# Nanobody replacements against a Flavobacterium DUF4595 protein

Target, a DUF4595 domain-containing protein from Flavobacterium: MKRLSIVLGVAAIALLASCSNDEFVDTIDDSSSEIDGKLNPNAVLVKRIVATSNNGGSVTTDDYVYNGSKLSKVVSTDGRQVSYIYTGNLITERDYFNNNVLNSKELYEYNANNQLTTYKRINSSNTVTYKAVFSYNSDGTVTVNGYRGDVVSQSNMKVNRKIFFSNGKVSRMETYRTVNGSPVTEAHDFSYDTKNSPFKGILGFDKLTYHDIALNGNVNNVTSIAVSGVSAANSVSDQIQYTYNSGNYPVSANRGSVTFQYYY

Starting nanobody (VHH): EVQLLESGGGLVQPGGSLRLSCAASGRPLEDFYTAWFRQAPGKERELVSEIDPFDNIYYADSVKGRFTISRDNSKNTLYLQMNSLKPEDTAVYYCNARESPIPSGENYWGQGTLVTVSS

A model of the two together, with the target as the first chain:
């Protein structure tokens, strides 16, 4: 059992689904959403994130509501809400609400290896407005082709992207655009800390690591985002500074214009 | 990082019109869930309207038929056309941009622009 550990001197709660056989001298890392393919009842789960604008002090509070390690919904004080729907251990739908009014749905499809293959966005009239297809290349990169509607054709292509990985995390995204009739490549380069993401314990987020530009499925925290390869109006590199609790989870983050507070 | 700057607020008579602008720098707004919020004195901030990266639009019931949200990608600018203004529309109006609706990742706010509708 390569990844299992036993917490010495702690009686296992009946909900604990797995253990480790290693020679234990360290605290068990029980932060993952799954251990040996089973739900982790001891996963560390973020409960609340407070975002404060450093410009004017506007505050938004997002509350995370769980059923075990499954994220049921996130409710924002700004009237936004997202509900999560699972099929087994995989997130297969997100329902987005504005002031309790359903605005859109997001559908996720996976291959037999539980890798994301298809993303669809559906408006409130039940029409598919966007479809992305994820192709897993032999060199370990992922190609993303996104199209308006449910049609897969070049005439409707909105997104053409390649995603690169290092140490199991997204290291780079290349987005291929046409600007004023000329092809350009926009690149995002990501750096990480060695600490725990607030989202690490949320079941199914690791399968969506590269779908969401926020990269919430990575096991570590993004510390910088460098944007390059665009026109002369090059974008600014982003730096994120964190403080951590004793479990190596963020307590706060500063992204220049926004400060985050995390509650577990 | 994205910077957002609102303009176009001011004093207007009931029944009048204003157009708010939110100029963005740093990244294309077309990649964001972009919205207008408002906060009246002594009240909580409320979502007024949103346009997402796929051009899906939301309006709060209180503004439907009177307000129109739009985005000009060539100018990287979000707009709110406000018609048939009422005294209850008096508030500071904020531009907002999020990369994902939830969870809170990148969530950018402007400083706001004051709209006063005097009866």
């Amino acid at each position: 059992m390569k990844r299992l550990s036993i917490v010495l001197g702690v009686a296992a709660i009946a909900l604990l689904a797995s253990c480790s056989n290693d020679e234990f001298v360290d605290t068990i890392d029980d932060s993952s959403s799954e251990i040996d393919g089973k739900l982790n009842p001891n996963a560390v789960l973020v409960k609340r994130i407070v975002a404060t604008s450093n410009n004017g002090g506007s505050v938004t509070t997002d509350d995370y509501v769980y059923n075990g390690s499954k994220l049921s919904k996130v409710v924002s004080t700004d009237g936004r809400q997202v509900s999560y729907i699972y099929t087994g251990n995989l997130i297969t739908e997100r329902d987005y609400f504005n002031n309790n009014v359903l605005n859109s749905k997001e559908l996720y499809e996976y291959n037999a290896n539980n890798q994301l293959t298809t993303y669809k966005r559906i408006n409130s009239s039940n029409t598919v407005t966007y479809k992305a297809v994820f192709s897993y290349n032999s060199d370990g990169t992922v190609t993303v082709n996104g199209y308006r509607g449910d049609v897969v054709s070049q005439s409707n292509m909105k997104v053409n992207r390649k995603i690169f990985f290092s140490n199991g995390k997204v290291s780079r995204m290349e987005t291929y655009r046409t600007v004023n009739g000329s092809p350009v490549t926009e690149a995002h380069d990501f750096s990480y800390d060695t600490k725990n993401s607030p989202f690490k314990g949320i079941l199914g987020f690791d399968k969506l690591t590269y779908h969401d530009i926020a990269l919430n499925g990575n096991v570590n925290n993004v510390t910088s985002i460098a944007v390059s390869g665009v026109s002369a109006a090059n974008s600014v590199s982003d730096q994120i500074q964190y403080t951590y609790n004793s479990g190596n989870y963020p307590v706060s983050a500063n992204r220049g214009s926004v400060t985050f507070q995390y509650y577990y | 990082e994205v910077q957002l700057l609102e303009s176009g607020g001011g004093l207007v008579q009931p029944g009048g019109s204003l157009r708010l602008s939110c100029a963005a720098s740093g990244r294309p707004l077309e990649d964001f869930y972009t919205a207008w919020f408002r906060q009246a004195p002594g009240k909580e901030r409320e979502l007024v309207s949103e346009i997402d990266p796929f051009d899906n639009i939301y309006y709060a019931d209180s503004v439907k038929g009177r307000f129109t949200i739009s985005r000009d990608n060539s100018k990287n600018t979000l707009y709110l056309q406000m018609n048939s203004l009422k005294p209850e529309d008096t508030a500071v109006y904020y531009c907002n941009a999020r990369e994902s609706p939830i969870p809170s990742g990148e969530n950018y706010w402007g400083q706001g622009t004051l709209v006063t509708v005097s009866s």

The site was mostly a sheet surface, with charged target residues (Asp62, Asp78, Arg80, Arg121) among hydrophobic ones (Tyr64, Val74, Val82, Tyr96). All structures and outcomes here were predicted by computation, not measured.

Numbering is sequential along each chain, rather than by an antibody scheme. Each design was compared with its parent, the best design up to then, and paired two binder replacements, so neither can be judged alone.

## 1. Positions 26 and 103

Glycine 26 to asparagine with proline 103 to tyrosine was predicted to be deleterious. In CDR3, Pro103 had rested against target Tyr64, Phe199 and Asn216; the larger tyrosine met Asp212 instead, and both neighbouring binder residues lost hydrogen bonds. Asn26 only grazed the target.

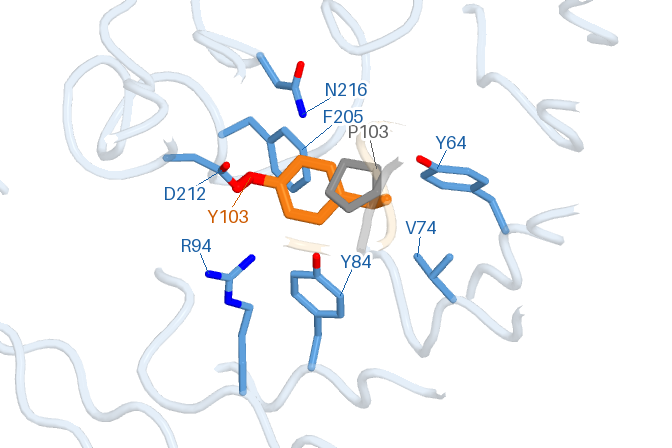
Proline 103 to tyrosine near target Tyr64 and Asp212, with the old side chain gray, the new one orange and target residues blue. In every panel, a dashed line is a polar contact in that particular model; a bond that most other predictions lack is treated as absent in the text.

## 2. Positions 96 and 104

With asparagine 96 to phenylalanine and serine 104 to leucine, the modelled interface deteriorated sharply. These CDR3 residues had hydrogen-bonded to target Arg80 and Asp62, respectively. Their hydrophobic substitutes could not form those bonds and offered little packing in return.

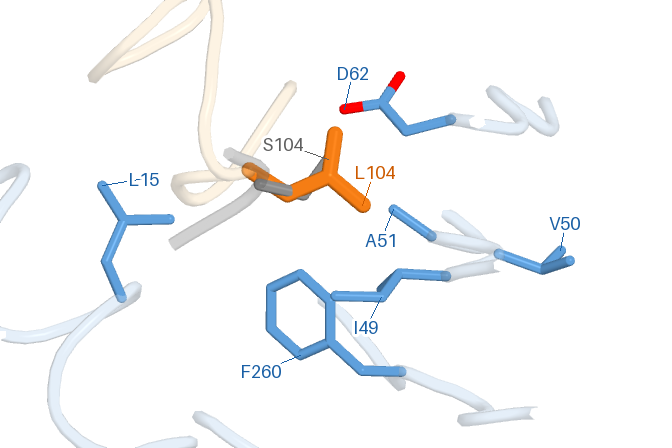
Serine 104 to leucine near target Ile49 and Asp62.

## 3. Positions 31 and 102

Aspartate 31 to asparagine with isoleucine 102 to glycine was predicted to be beneficial, and became the parent. Position 31 made no lasting contact either way. Gly102 gave up packing against target Val74 and Val82, and binder Ser104 lost its bond to Asp62, although binder Trp109 gained one to Thr60. The contacts do not readily explain the gain.

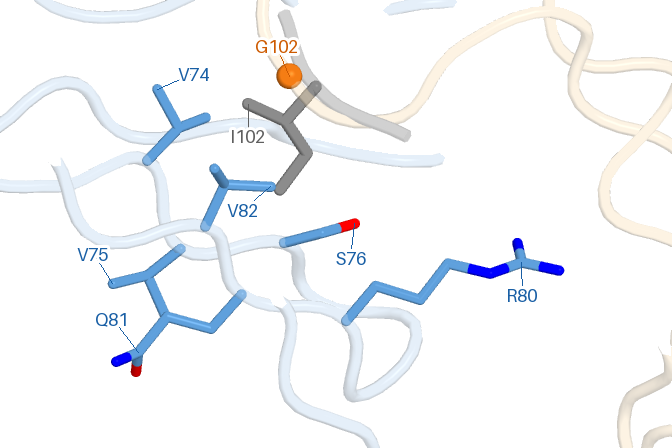
Isoleucine 102 to glycine near target Val74, Gln81 and Val82.

## 4. Positions 50 and 103

Glutamate 50 to glutamine with proline 103 to valine improved the modelled interface and was carried forward. In CDR2, Gln50 exchanged a salt bridge with target Arg80 for a hydrogen bond, keeping another to Asn98. Val103 made lighter contact than proline, but binder Tyr33 and Pro101 gained contacts with Arg80, suggesting that the loops settled better around it.

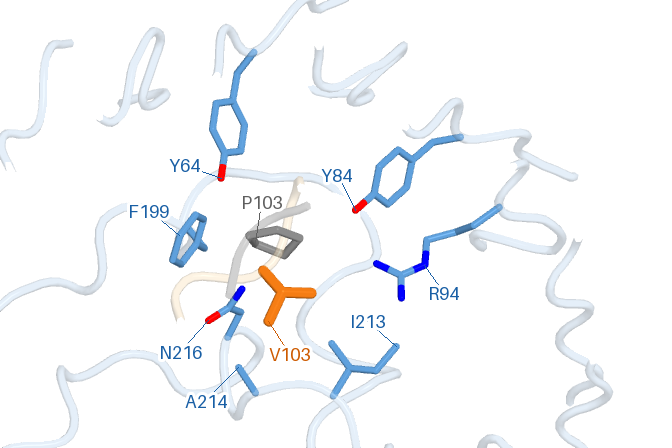
Proline 103 to valine near target Tyr64, Arg94 and Ala214.

## 5. Positions 52 and 98

Aspartate 52 to glycine with arginine 98 to aspartate was predicted to be severely damaging. Binder Asp52 had paired with target Arg121, and binder Arg98 with Asp62 and Asp78. No reliable pose emerged, plausibly because those salt bridges were removed and an acid now faced two acids.

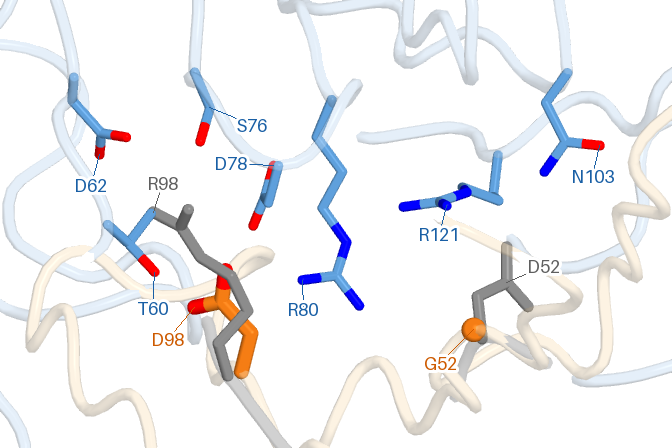
Arginine 98 to aspartate and aspartate 52 to glycine, laid onto the parent's pose near target Asp62, Asp78 and Arg121.

## 6. Positions 54 and 100

Phenylalanine 54 to glutamine with serine 100 to phenylalanine was far inferior by the score. Gln54 still lay against target Arg121 and Tyr130, but no longer Arg148. Phe100 added packing around target Arg80 and Val82, yet binder Tyr33 lost its hold on Arg80 and Tyr96, perhaps through crowding.

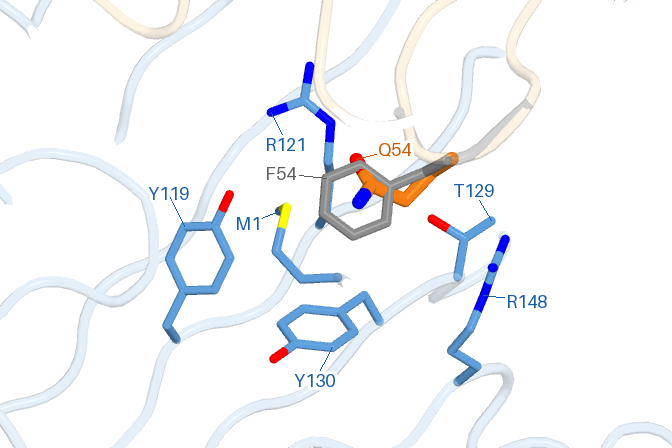
Phenylalanine 54 to glutamine near target Arg121, Tyr130 and Arg148.

## 7. Positions 104 and 106

After serine 104 to asparagine and glutamate 106 to glutamine, the modelled interface deteriorated greatly. Neutral Gln106 could not keep the salt bridge to target Arg255, and Asn104 left Phe199 for Phe260. The pose shifted, possibly for want of that charged anchor.

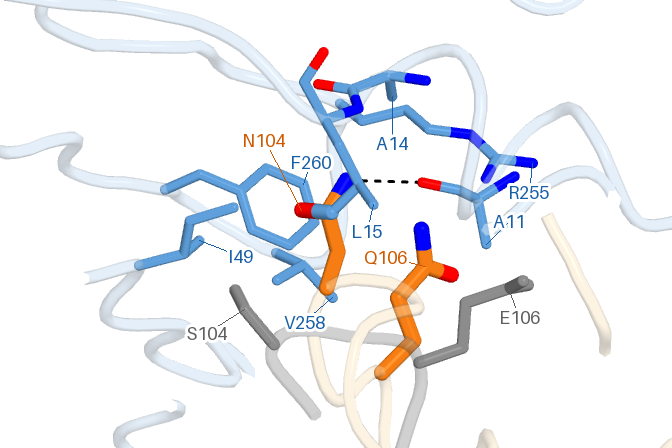
Serine 104 to asparagine and glutamate 106 to glutamine near target Arg255 and Phe260, with the parent laid onto the new pose.

## 8. Positions 58 and 98

Tyrosine 58 to asparagine with arginine 98 to serine was predicted to be strongly deleterious. Binder Tyr58 had covered target Asn98, Asn99 and Val101, hydrogen-bonding to Asn99; the shorter asparagine lost all this. Ser98 lacked the length and charge to bridge target Asp62 and Asp78, and the nanobody moved.

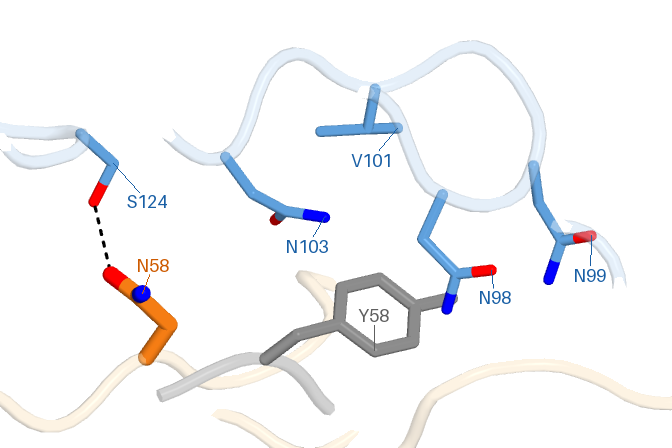
Tyrosine 58 to asparagine near target Asn98, Asn99 and Asn103.

## 9. Positions 33 and 102

Tyrosine 33 to phenylalanine with glycine 102 to leucine proved much inferior by the score. Without its hydroxyl, this CDR1 ring lost the hydrogen bond to target Arg121, along with its hold on Arg80 and Tyr96. Leu102 packed against target Val74 and Val82, but glycine's backbone bonds to Tyr84 and Asn216 disappeared.

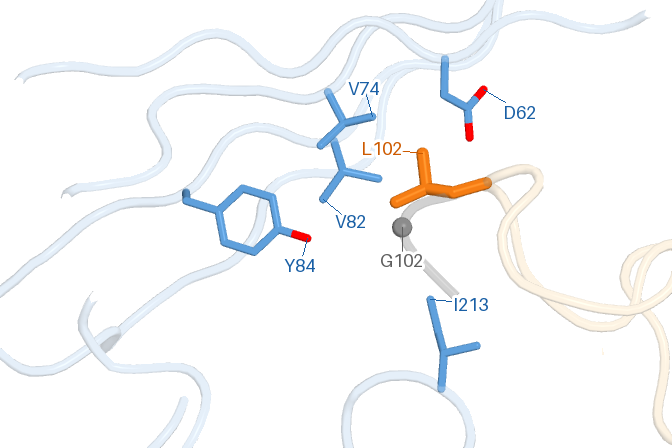
Glycine 102 to leucine near target Val74, Val82 and Tyr84, with the parent laid onto the new pose.

## 10. Positions 55 and 100

Aspartate 55 to glutamate with serine 100 to proline was predicted to be damaging. The longer Glu55 reached a new salt bridge with target Arg148, and Pro100 leaned on Tyr96. However, the pose changed and binder Tyr33 lost contacts with Arg80 and Tyr96, which may have outweighed those gains.

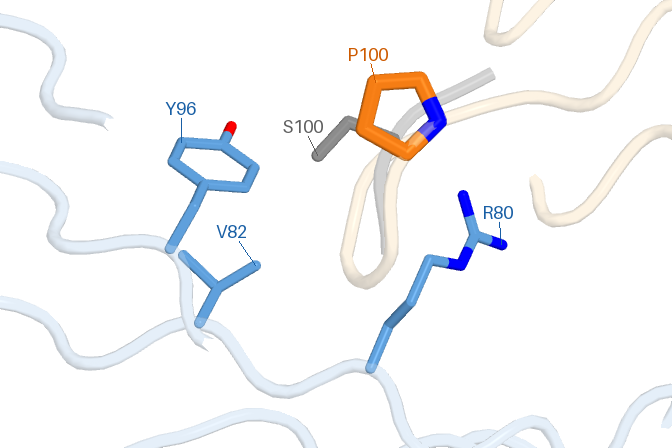
Serine 100 to proline near target Arg80, Val82 and Tyr96.

## 11. Positions 26 and 33

With glycine 26 to tyrosine and tyrosine 33 to arginine, the modelled interface deteriorated markedly. Tyr26 found no stable partner. Arg33 still lay against target Tyr96, but lost the bonds to Arg80 and Arg121 and put a probably repulsive charge beside Arg80.

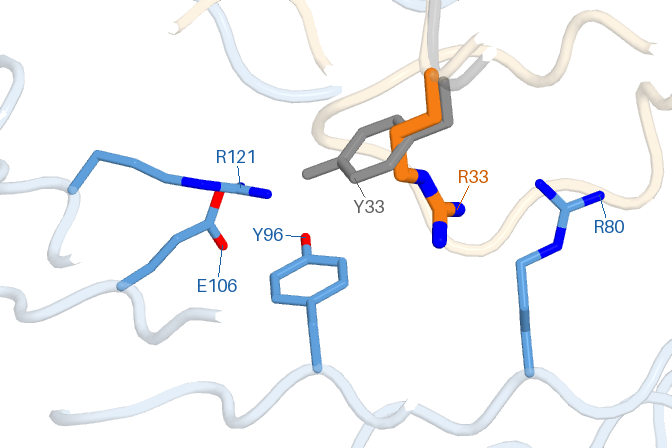
Tyrosine 33 to arginine near target Arg80, Tyr96 and Arg121.

## 12. Positions 34 and 102

Threonine 34 to phenylalanine with glycine 102 to glutamate was inferior by the score. Glu102 formed a salt bridge with target Arg94 and a hydrogen bond to Tyr84, apparently too little to offset losing glycine's backbone bonds. Phe34 made no lasting contact, and neighbouring Tyr33 lost its bond to target Arg80.

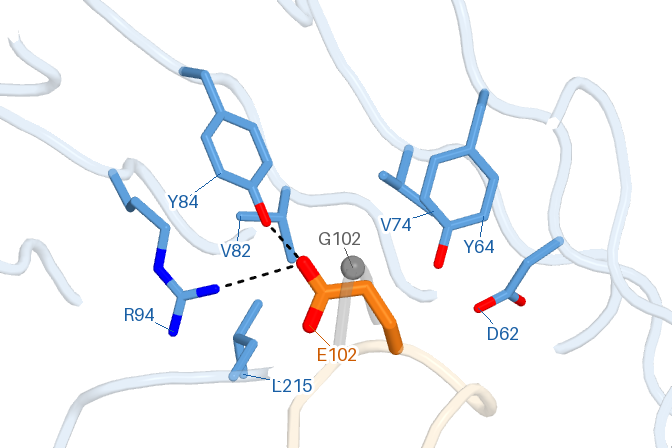
Glycine 102 to glutamate near target Val74, Tyr84 and Arg94.

## 13. Positions 28 and 99

Proline 28 to tyrosine with glutamate 99 to isoleucine was predicted to be advantageous, and became the parent. Where proline had no steady partner, Tyr28 packed against target Asn234 and Ser235 and bonded backbone to backbone with Asn234. Binder Gly26 made similar bonds to Ala233 and Val236. Removing proline, which lacks a backbone NH, may have helped CDR1 pair with this loop. Ile99 made no regular contact.

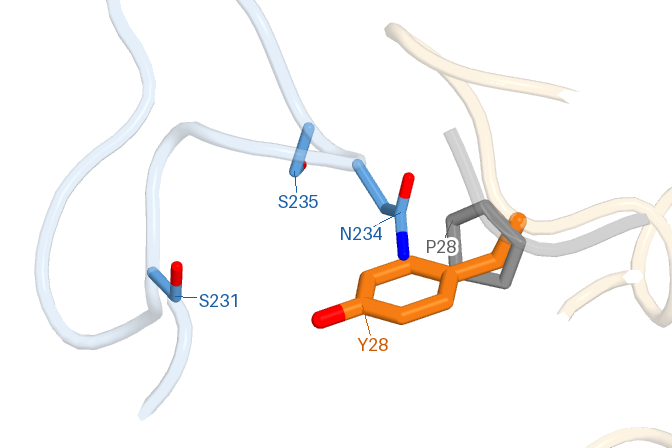
Proline 28 to tyrosine near target Asn234 and Ser235.

## 14. Positions 58 and 104

Tyrosine 58 to arginine with serine 104 to leucine was predicted to be highly deleterious. Arg58 only brushed target Asn98 and lost the bond to Asn99. Leu104 exchanged hydrogen bonds with target Asp62 and Tyr64 for packing against Phe199. The pose shifted, and binder Gly26 lost its backbone pairing.

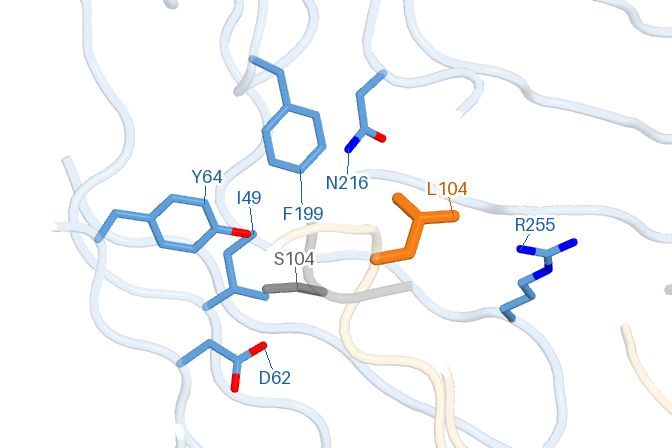
Serine 104 to leucine near target Asp62, Tyr64 and Phe199.

## 15. Positions 102 and 106

Glycine 102 to methionine with glutamate 106 to alanine made the modelled interface deteriorate steeply. Met102 gained hydrophobic contacts with target Tyr64, Val74, Phe205 and Leu215, but lost the backbone bond to Tyr84. Ala106 could not form the salt bridge to target Arg255, and CDR1 lost part of its backbone pairing.

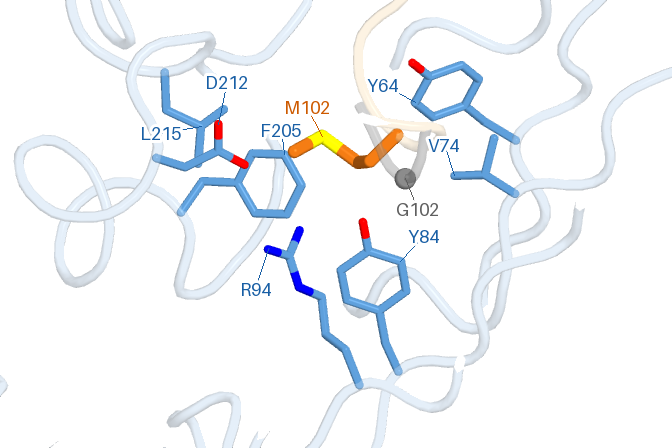
Glycine 102 to methionine near target Tyr64, Tyr84, Phe205 and Leu215.

## The overall best and what the target favors

Design 13 was the best, far superior to the start by the score, with a confidently predicted interface. It carried Tyr28, Asn31, Gln50, Ile99, Gly102 and Val103.

Final nanobody: EVQLLESGGGLVQPGGSLRLSCAASGRYLENFYTAWFRQAPGKERELVSQIDPFDNIYYADSVKGRFTISRDNSKNTLYLQMNSLKPEDTAVYYCNARISPGVSGENYWGQGTLVTVSS

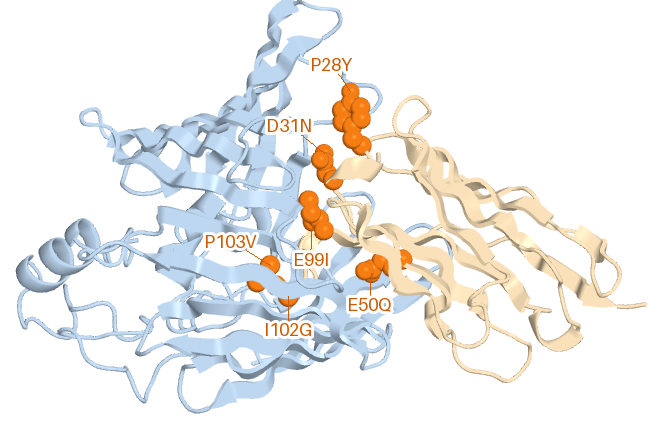
The final complex, with the target pale blue, the binder pale orange and side chains differing from the start as orange spheres.

Allowing for the paired replacements, the predictions favored complementary charges: binder Arg98 against target Asp62 and Asp78, binder Asp52 against Arg121, and binder Glu106 against Arg255. They also favored binder tyrosines that both packed and hydrogen-bonded, Tyr33 at target Tyr96 and Arg121, and Tyr58 at target Asn98 and Asn99.

In CDR3, small residues fared best: Gly102 bonding through its backbone to target Tyr84, Val103 against Phe205, Ala214 and Leu215, and Ser104 bonding to Asp62 and Tyr64. In CDR1, the predictions favored binder residues 26 to 28 pairing with the backbone of the target's 233 to 236 loop.

They disfavored removing the charged anchors, placing a positive charge at binder position 33, and enlarging positions 100, 102 or 104, even when the larger side chain made new contacts.